User: A valine on one helix of the target, a glyoxalase-like domain-containing protein, lies against a cluster of aromatic rings from an 80-residue minibinder.

Target sequence: MAVRQRAGVEAPAPGLVFDHVQIAVADLVAAAARFHADYGLRSIAGGRHPGRGTANRIIPLGDCYLELITIADEDEAERHPASRRVVRAVADGTLFPVWIATVDDLAAERERLLRLRLPLPALTEGSRTKPDGSRLEWRMQELVADGEPSPLPFLIEWQVPAEQYPGWLPPADPQRRVRFRSLLLSDPDPARARSLLGEVLKGQAGWWSVEEGEAGVREVRLAGPRGPIRLSSV

Starting binder: MPKYKATITAYFFRKDGTFEKIMEREIVIEEDETKEVSFEFDGKKYSFELGRDHYPYAIPLDSDYLKDTIYIDVKFKRIS

Co-folded model of the target and the binder:
């Protein structure tokens, strides 16, 4: 049985694929309880991000996941640039700080996007230690500076074996039946946002849309064994 | 030297996603300090060191992939 695959029983789509969304919450355990009560979704401990003041729990779905994220240390989080999206989301009552797409070769994707004249921040590297002592490592490209609201994703390249992927589940785990379906995004200029997303996602369509509104993620839709699950920002 | 109130909550998380709170404690630590935290659960004693970035996030209780765990939730707030 496959240990990690991007598309379970189906091959993953080529190019960039949905990886995860961050869900900003005030209390990780209360949020985990609500996801379990409302959707039957189990979570596992994530960890803290060193020096960033954030902590998370992971809801693995097989080839993607949901990240419950909170401020665990206000003093650290206020000082660290990477935490500012989460701080802002909690302060504003916004559910989704950002969504993330997986790429196979982040350096190549960065070169492509620079040739399209997108003004990109520097690549960053990230890591955290899981409860079993193993490490997660990744490279990340933000597509807008300084935590500004945007429908655009981060791009992530994972630096771990498939079994260490945060979304991984054993092949027989029934939670694998909950699958990502679509994103509802928003922007004050939705036509421009759609054009940029089309370039970023290399023409992929059918699983994201942009409506007029404040820039960001509005809704994540999953398909479960008992019907659709809709996770909506206020 | 900055001081922080650490609010420590331990939960027993079962593999089916249910949980219960098993310990709650507040301590004060200085920025570079670690302190030992101890508690009992199900007839066993647990102990760990707590610093601002030095604590276990979870203690697995079996070898299954989605396993029963003791989840350690810590919040830090500066108080001086």
């Amino acid at each position: 049985m496959a240990v990690r695959q991007r598309a379970g029983v189906e091959a993953p789509a080529p190019g960039l694929v949905f990886d995860h969304v961050q869900i900003a919450v005030a209390d990780l355990v209360a949020a985990a309880a609500r996801f379990h009560a409302d959707y039957g979704l189990r979570s596992i401990a994530g960890g803290r991000h060193p020096g960033r003041g954030t902590a998370n729990r992971i809801i693995p779905l097989g080839d993607c996941y949901l990240e419950l994220i909170t401020i665990a240390d206000e003093d650290e989080a206020e000082r660290h640039p990477a935490s500012r999206r989460v701080v802002r989301a909690v302060a504003d009552g916004t559910l989704f700080p950002v969504w993330i797409a997986t790429v196979d070769d982040l350096a190549a994707e960065r070169e492509r996007l620079l040739r399209l004249r997108l003004p990109l921040p520097a690549l960053t590297e990230g890591s955290r230690t899981k409860p079993d002592g193993s490490r997660l490592e990744w490279r990340m490209q933000e597509l807008v500076a300084d935590g500004e609201p945007s429908p655009l994703p981060f791009l992530i390249e994972w630096q771990v074996p498939a079994e260490q992927y945060p979304g991984w589940l054993p092949p027989a785990d029934p939670q694998r039946r909950v699958r990502f379906r679509s994103l509802l995004l928003s922007d004050p200029d939705p036509a421009r946002a759609r054009s940029l997303l089309g370039e970023v996602l290399k023409g992929q369509a059918g699983w994201w849309s942009v409506e007029e509104g404040e820039a960001g993620v509005r809704e994540v839709r999953l398909a479960g064994p008992r019907g659709p699950i809709r996770l909506s920002s206020v | 030297m900055p001081k922080y109130k650490a609010t420590i909550t331990a939960y027993f998380f079962r593999k089916d996603g249910t949980f219960e709170k098993i310990m709650e404690r507040e301590i004060v630590i200085e920025e570079d300090e670690t302190k030992e935290v101890s508690f009992e659960f199900d007839g066993k004693k647990y102990s760990f060191e707590l610093g601002r970035d030095h604590y276990p996030y979870a203690i697995p209780l079996d070898s299954d992939y989605l396993k029963d765990t003791i989840y350690i939730d810590v919040k830090f707030k500066r108080i001086s």

How should I read the mutations?

Advisor: The structures are models, and every effect on binding is a computed judgment of the modelled interface, not a measurement. Each variant is compared with the template, the best design so far. Mutated residues are the binder's, and their partners are the target's. That valine is Val29.

User: What happens with Phe13 to Val, Lys15 to Asn, Ala58 to Ser and Val74 to Arg? Phe13 packs on Val29 and Arg57, and Ala58 on Pro131. Lys15 grazes Arg42, and Val74 grazes Ala72.

Advisor: The result is a large predicted loss, with no reliable placement of the binder. Shrinking Phe13 may uncover Val29, but any of the four could contribute.

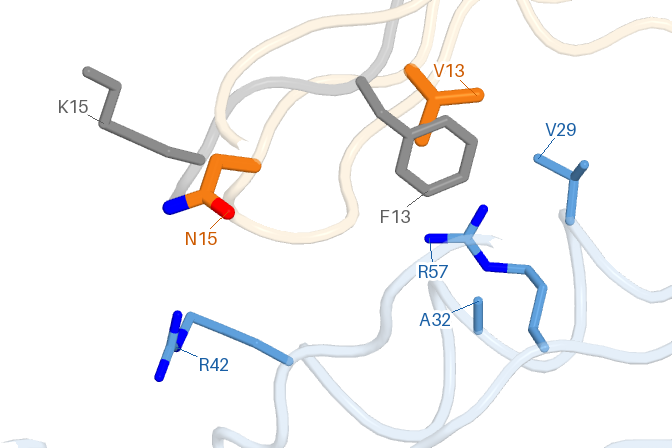
Phe13 to Val and Lys15 to Asn near target Val29, Ala32, Arg42 and Arg57, with old side chains gray, new ones orange and target residues blue. Each close-up shows one of several predicted models, with close polar atoms joined by dashes; the description keeps to bonds found in a majority of the models.

User: And Arg52 to His alone? This loop arginine forms salt bridges with Asp73 and Glu76, and a backbone hydrogen bond with Arg48.

Advisor: It is expected to reduce affinity sharply. Histidine hydrogen-bonds to Asp73 and rests on Glu76, but the salt bridges go, and binder Tyr4 and Phe13 slip off Asp75 and Val29. A short, mostly neutral side chain probably serves this acidic patch poorly.

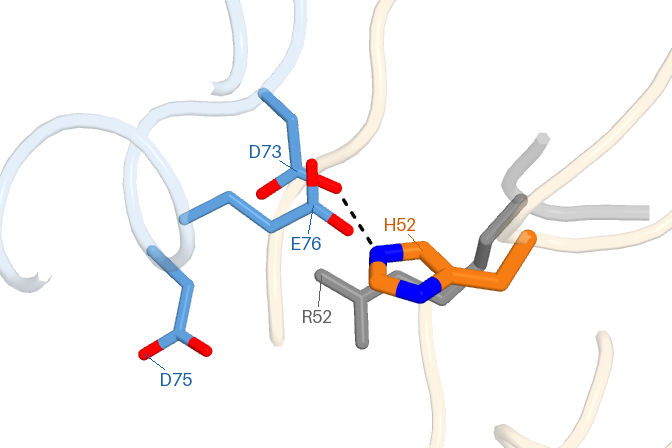
Arg52 to His beside target Asp73, Asp75 and Glu76.

User: What about Phe13 to Trp, Thr18 to Tyr, Tyr55 to Asp and Tyr65 to Met? Thr18 brushes His36 and Tyr55 leans on Arg48. Tyr65 lies along Trp168, Leu169 and Pro170, hydrogen-bonding to the Trp168 backbone.

Advisor: This variant badly underperforms in silico, and its position is uncertain. Larger rings might crowd the helix while two tyrosine contacts are disrupted, but these effects cannot be separated.

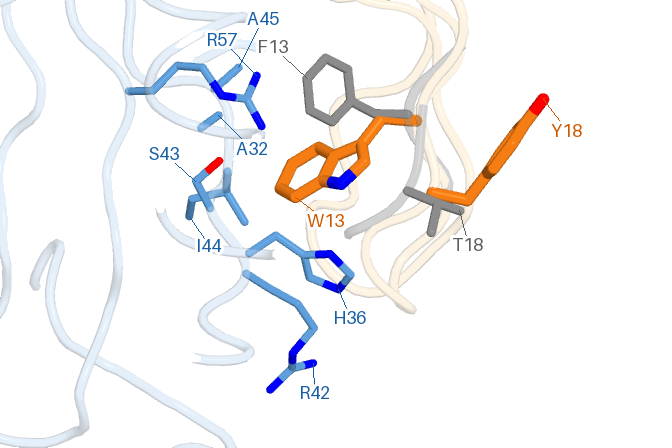
Phe13 to Trp and Thr18 to Tyr, overlaid on the template's pose near target Ala32, His36 and Arg57.

User: Take Tyr11 to Trp, Arg52 to Tyr and Tyr71 to Trp. Both tyrosines touch Val29, and Tyr71 also meets Ala45 and Arg57.

Advisor: A steep loss is predicted, without a dependable binding mode. The tryptophans may be too bulky, though removing Arg52's charge could be enough.

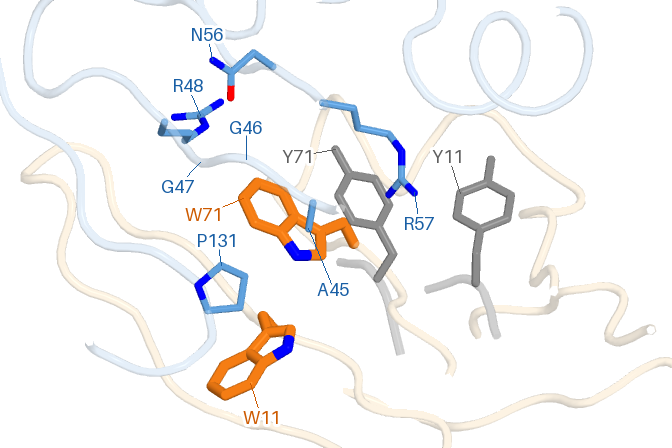
Tyr71 to Trp and Tyr11 to Trp, with target Ala45, Asn56 and Arg57.

User: How does Phe13 to Gln fare by itself, at the contact with Val29 and Arg57?

Advisor: Expected affinity falls steeply, and no convincing complex emerges. This isolates position 13: a flexible polar amide probably cannot replace a flat, nonpolar ring against the valine.

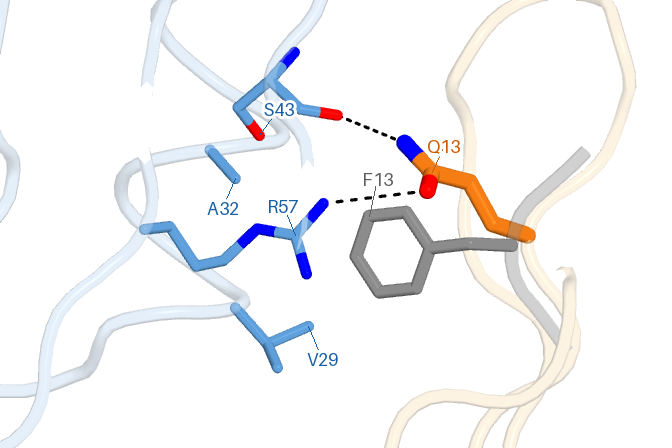
Phe13 to Gln near target Val29, Ala32, Ser43 and Arg57.

User: Consider Arg52 to Tyr, Leu66 to Ile, Lys75 to Glu and Phe76 to Val. Leu66 skims Ile44 and its surroundings. Lys75 hydrogen-bonds to Thr70 and the backbones of Ala26 and Ile71, while Phe76 rests on Arg48 and Asp73.

Advisor: That is a heavy predicted loss, with the docking unresolved. Glutamate cannot donate lysine's hydrogen bonds, which may compound the loss of Arg52.

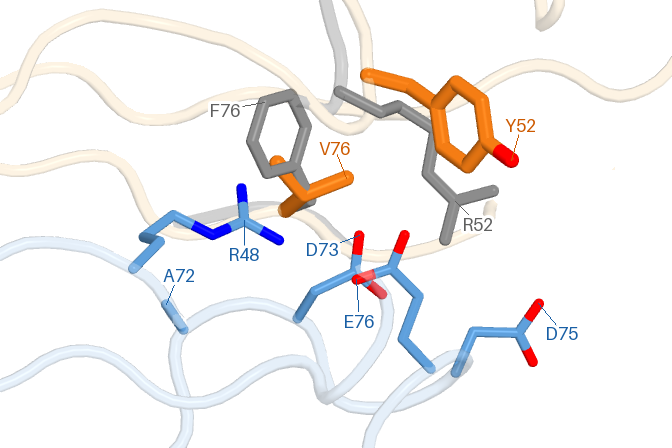
Arg52 to Tyr and Phe76 to Val, overlaid on the template's pose near target Arg48, Asp73 and Glu76.

User: What of Phe13 to Tyr and Tyr71 to His, both against Val29, with Tyr55 to Phe against Arg48?

Advisor: Although all three stay aromatic, the variant greatly underperforms in silico and has no trustworthy pose. Extra polarity near Val29 is a possible cause.

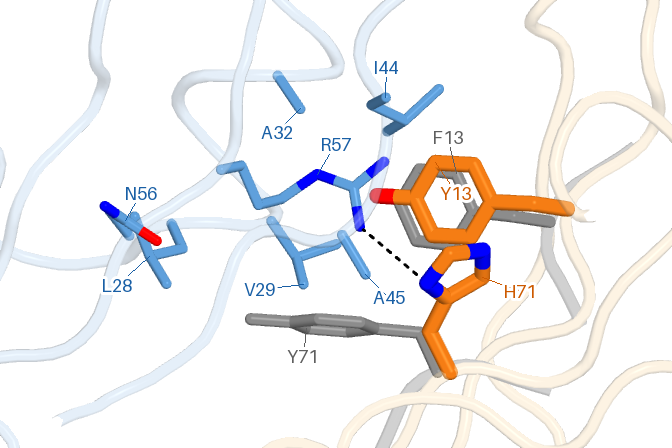
Tyr71 to His and Phe13 to Tyr around target Leu28, Val29, Ala32 and Arg57.

User: And Phe19 to Tyr, Arg52 to Lys, Tyr57 to Asp and Tyr65 to Gln? Phe19 covers Val29 and Ala33, and Tyr57 lies on Gly47 and Arg48.

Advisor: These are expected to reduce affinity greatly, and the binder finds no clear placement. Lysine keeps the charge, but with two loop rings also gone, its adequacy remains unknown.

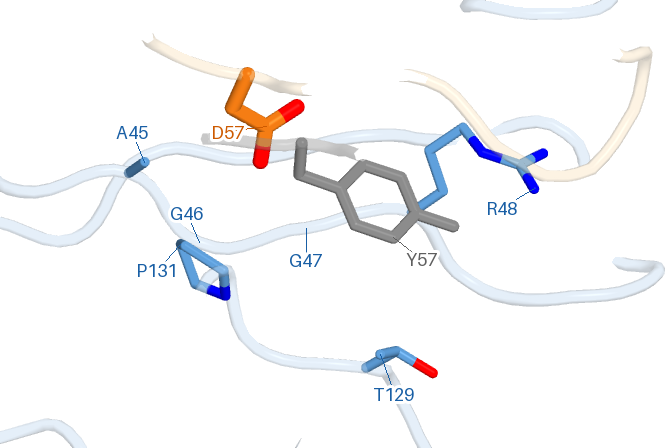
Tyr57 to Asp near target Gly46, Gly47, Arg48 and Pro131.

User: What about Asp16 to Asn, Asp53 to Thr and Ala58 to Glu? Asp16 makes a backbone hydrogen bond with His36, Asp53 sits near the like-charged Glu76, and Ala58 touches Pro131.

Advisor: Predicted binding is essentially unchanged, so the template stays. Asn16 keeps the bond, Thr53 removes the like-charge pairing, and Glu58 reaches Ala45 as well as Pro131. These positions seem tolerant, unless their effects cancel.

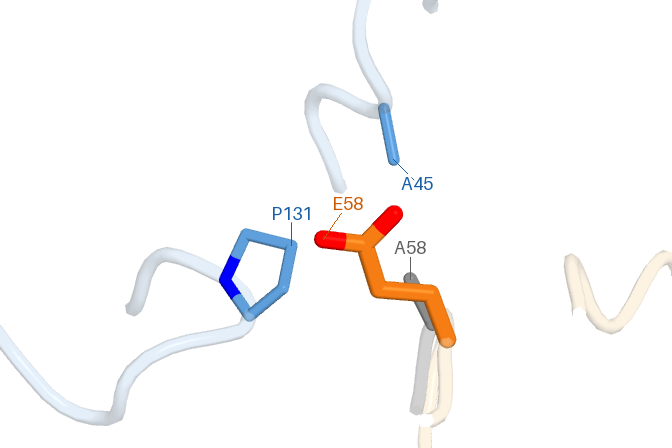
Ala58 to Glu beside target Ala45 and Pro131.

User: Suppose we combine Phe13 to Leu, Lys15 to Arg, Arg52 to Ala and Tyr65 to Phe, at the contacts with Val29, Arg42, the acidic patch and Trp168 respectively?

Advisor: The predicted loss is severe, leaving no credible pose. Alanine cannot form salt bridges, so leucine's fit at position 13 cannot be judged separately.

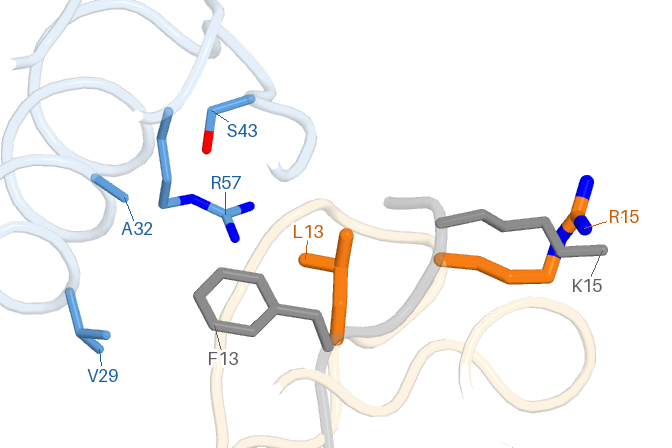
Phe13 to Leu and Lys15 to Arg, overlaid on the template's pose near target Val29, Ala32 and Arg57.

User: What does Tyr71 to Phe do alone, where the ring meets Val29, Ala45 and Arg57?

Advisor: It gives a predicted gain and becomes the template. Phe71 keeps those partners, and binder Pro60 now touches Pro131. This largely nonpolar spot probably suits a ring with no hydroxyl to bury.

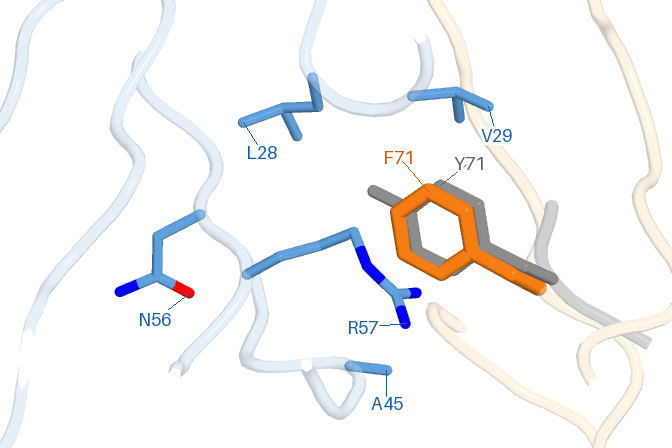
Tyr71 to Phe among target Leu28, Val29, Ala45, Asn56 and Arg57.

User: From there, what about Tyr57 to Phe, Lys75 to Asn and Arg78 to Ser? Tyr57 now spans Gly46 to Arg48, Lys75 retains its hydrogen bonds, and Arg78 pairs with Asp75.

Advisor: The variant underperforms by a wide margin in silico, with no settled binding mode. Asparagine may be too short to reach Lys75's partners, though the other mutations could matter too.

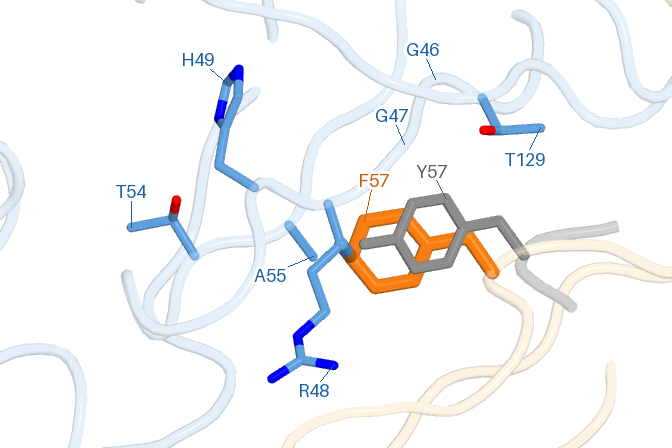
Tyr57 to Phe along target Gly46, Gly47, Arg48 and His49.

User: And Tyr57 to Pro, Pro60 to Thr and Ser63 to Lys? Tyr57 lies on that same stretch, Pro60 touches Pro131, and Ser63 has no stable partner.

Advisor: Together they are expected to enhance affinity, and all three enter the template. Pro57 meets Gly47 and Pro131, Thr60 stays on Pro131, and Lys63 remains free. Binder Tyr65 gains Pro131 and Asp132, suggesting a better fit to that target loop, though no single mutation can be credited.

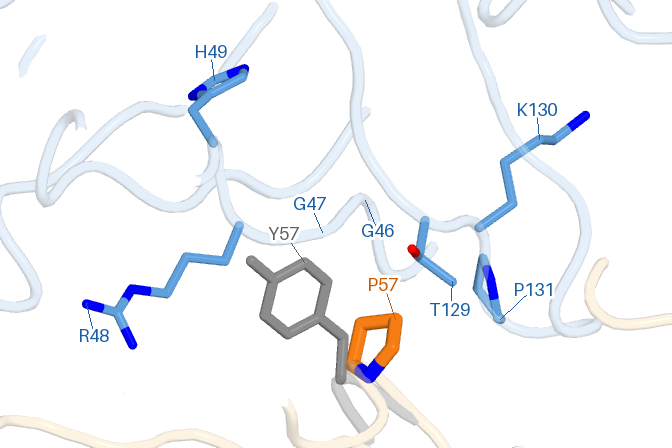
Tyr57 to Pro near target Gly47, Arg48 and Pro131.

User: How about Pro2 to Lys, Tyr65 to Asn, Lys67 to Gly and Val74 to Pro? Tyr65 now touches Ile44 and Lys130 through Asp132, hydrogen-bonding to Lys130. Val74 grazes Ala72, and the other two lack lasting contacts.

Advisor: This variant outperforms the template in silico and replaces it. Asn65 hydrogen-bonds to Asp132's side chain and backbone. Elsewhere, binder Thr60 reaches Asp132, Phe71 reaches Leu28, and Asp53 bonds to the Gly51 backbone. Gly67 and Pro74 add no contacts. The new packing and bonds may outweigh Lys2's approach to the like-charged Arg79 and the loss of binder Arg78's salt bridge.

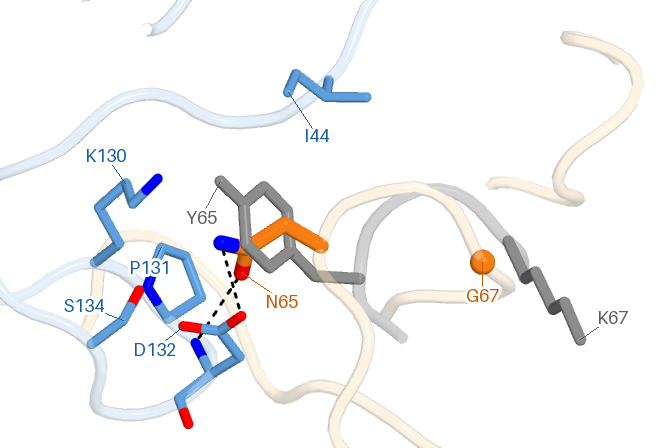
Tyr65 to Asn and Lys67 to Gly near target Ile44, Lys130, Pro131 and Asp132.

User: What follows from Asp16 to Asn, Phe19 to Tyr and Arg78 to His? Asp16 still bonds to His36, Phe19 covers Val29 and Ala33, and Arg78 only brushes Asp75.

Advisor: Predicted affinity holds about level, and none is carried forward. Each keeps its contacts, so position 19 apparently accommodates a hydroxyl.

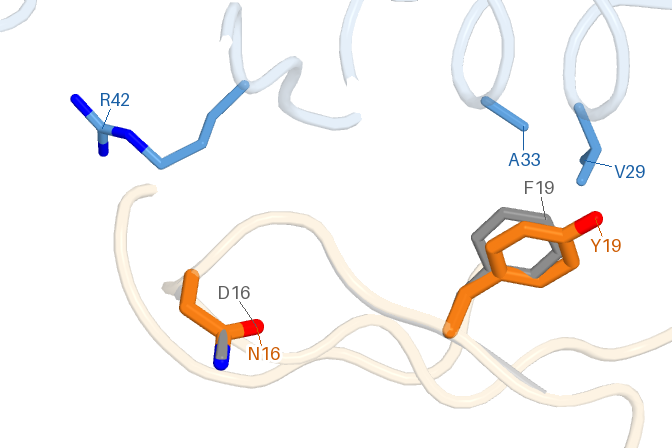
Phe19 to Tyr and Asp16 to Asn near target Val29, Ala33 and Arg42.

User: Which design is best overall?

Advisor: The template carrying Lys2, Pro57, Thr60, Lys63, Asn65, Gly67, Phe71 and Pro74. It far outperforms the start in silico, with a confidently modelled interface.

Final binder: MKKYKATITAYFFRKDGTFEKIMEREIVIEEDETKEVSFEFDGKKYSFELGRDHYPPAITLDKDNLGDTIFIDPKFKRIS

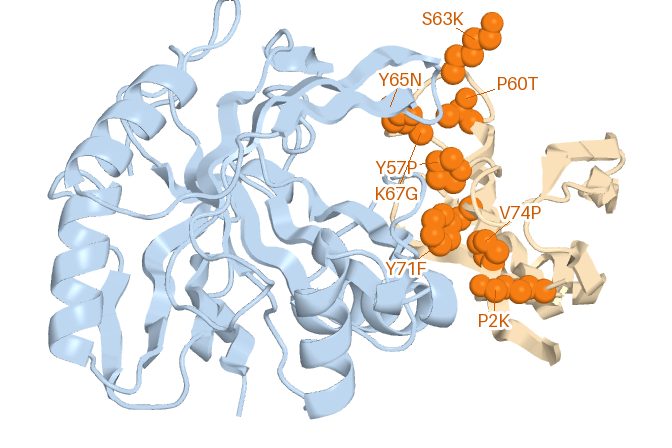
The final complex, with the target pale blue, the binder pale orange and side chains that differ from the start as orange spheres.

User: What does this target want from a binder?

Advisor: The predictions favor aromatic cover for target Val29 from binder positions 11, 13, 19 and 71, particularly phenylalanine at 13 and 71. They favor Arg52 facing target Asp73 and, less directly, Lys75 donating hydrogen bonds around target Thr70. Against target Pro131 and Asp132, they favor compact Pro57 and Thr60 with a hydrogen-bonding Asn65, although these arrive within groups of mutations.

Glutamine at 13 and histidine at 52 are the clearest things to avoid. Tryptophans around target Val29 and replacements for binder Lys75 also look risky, but appear only alongside other mutations.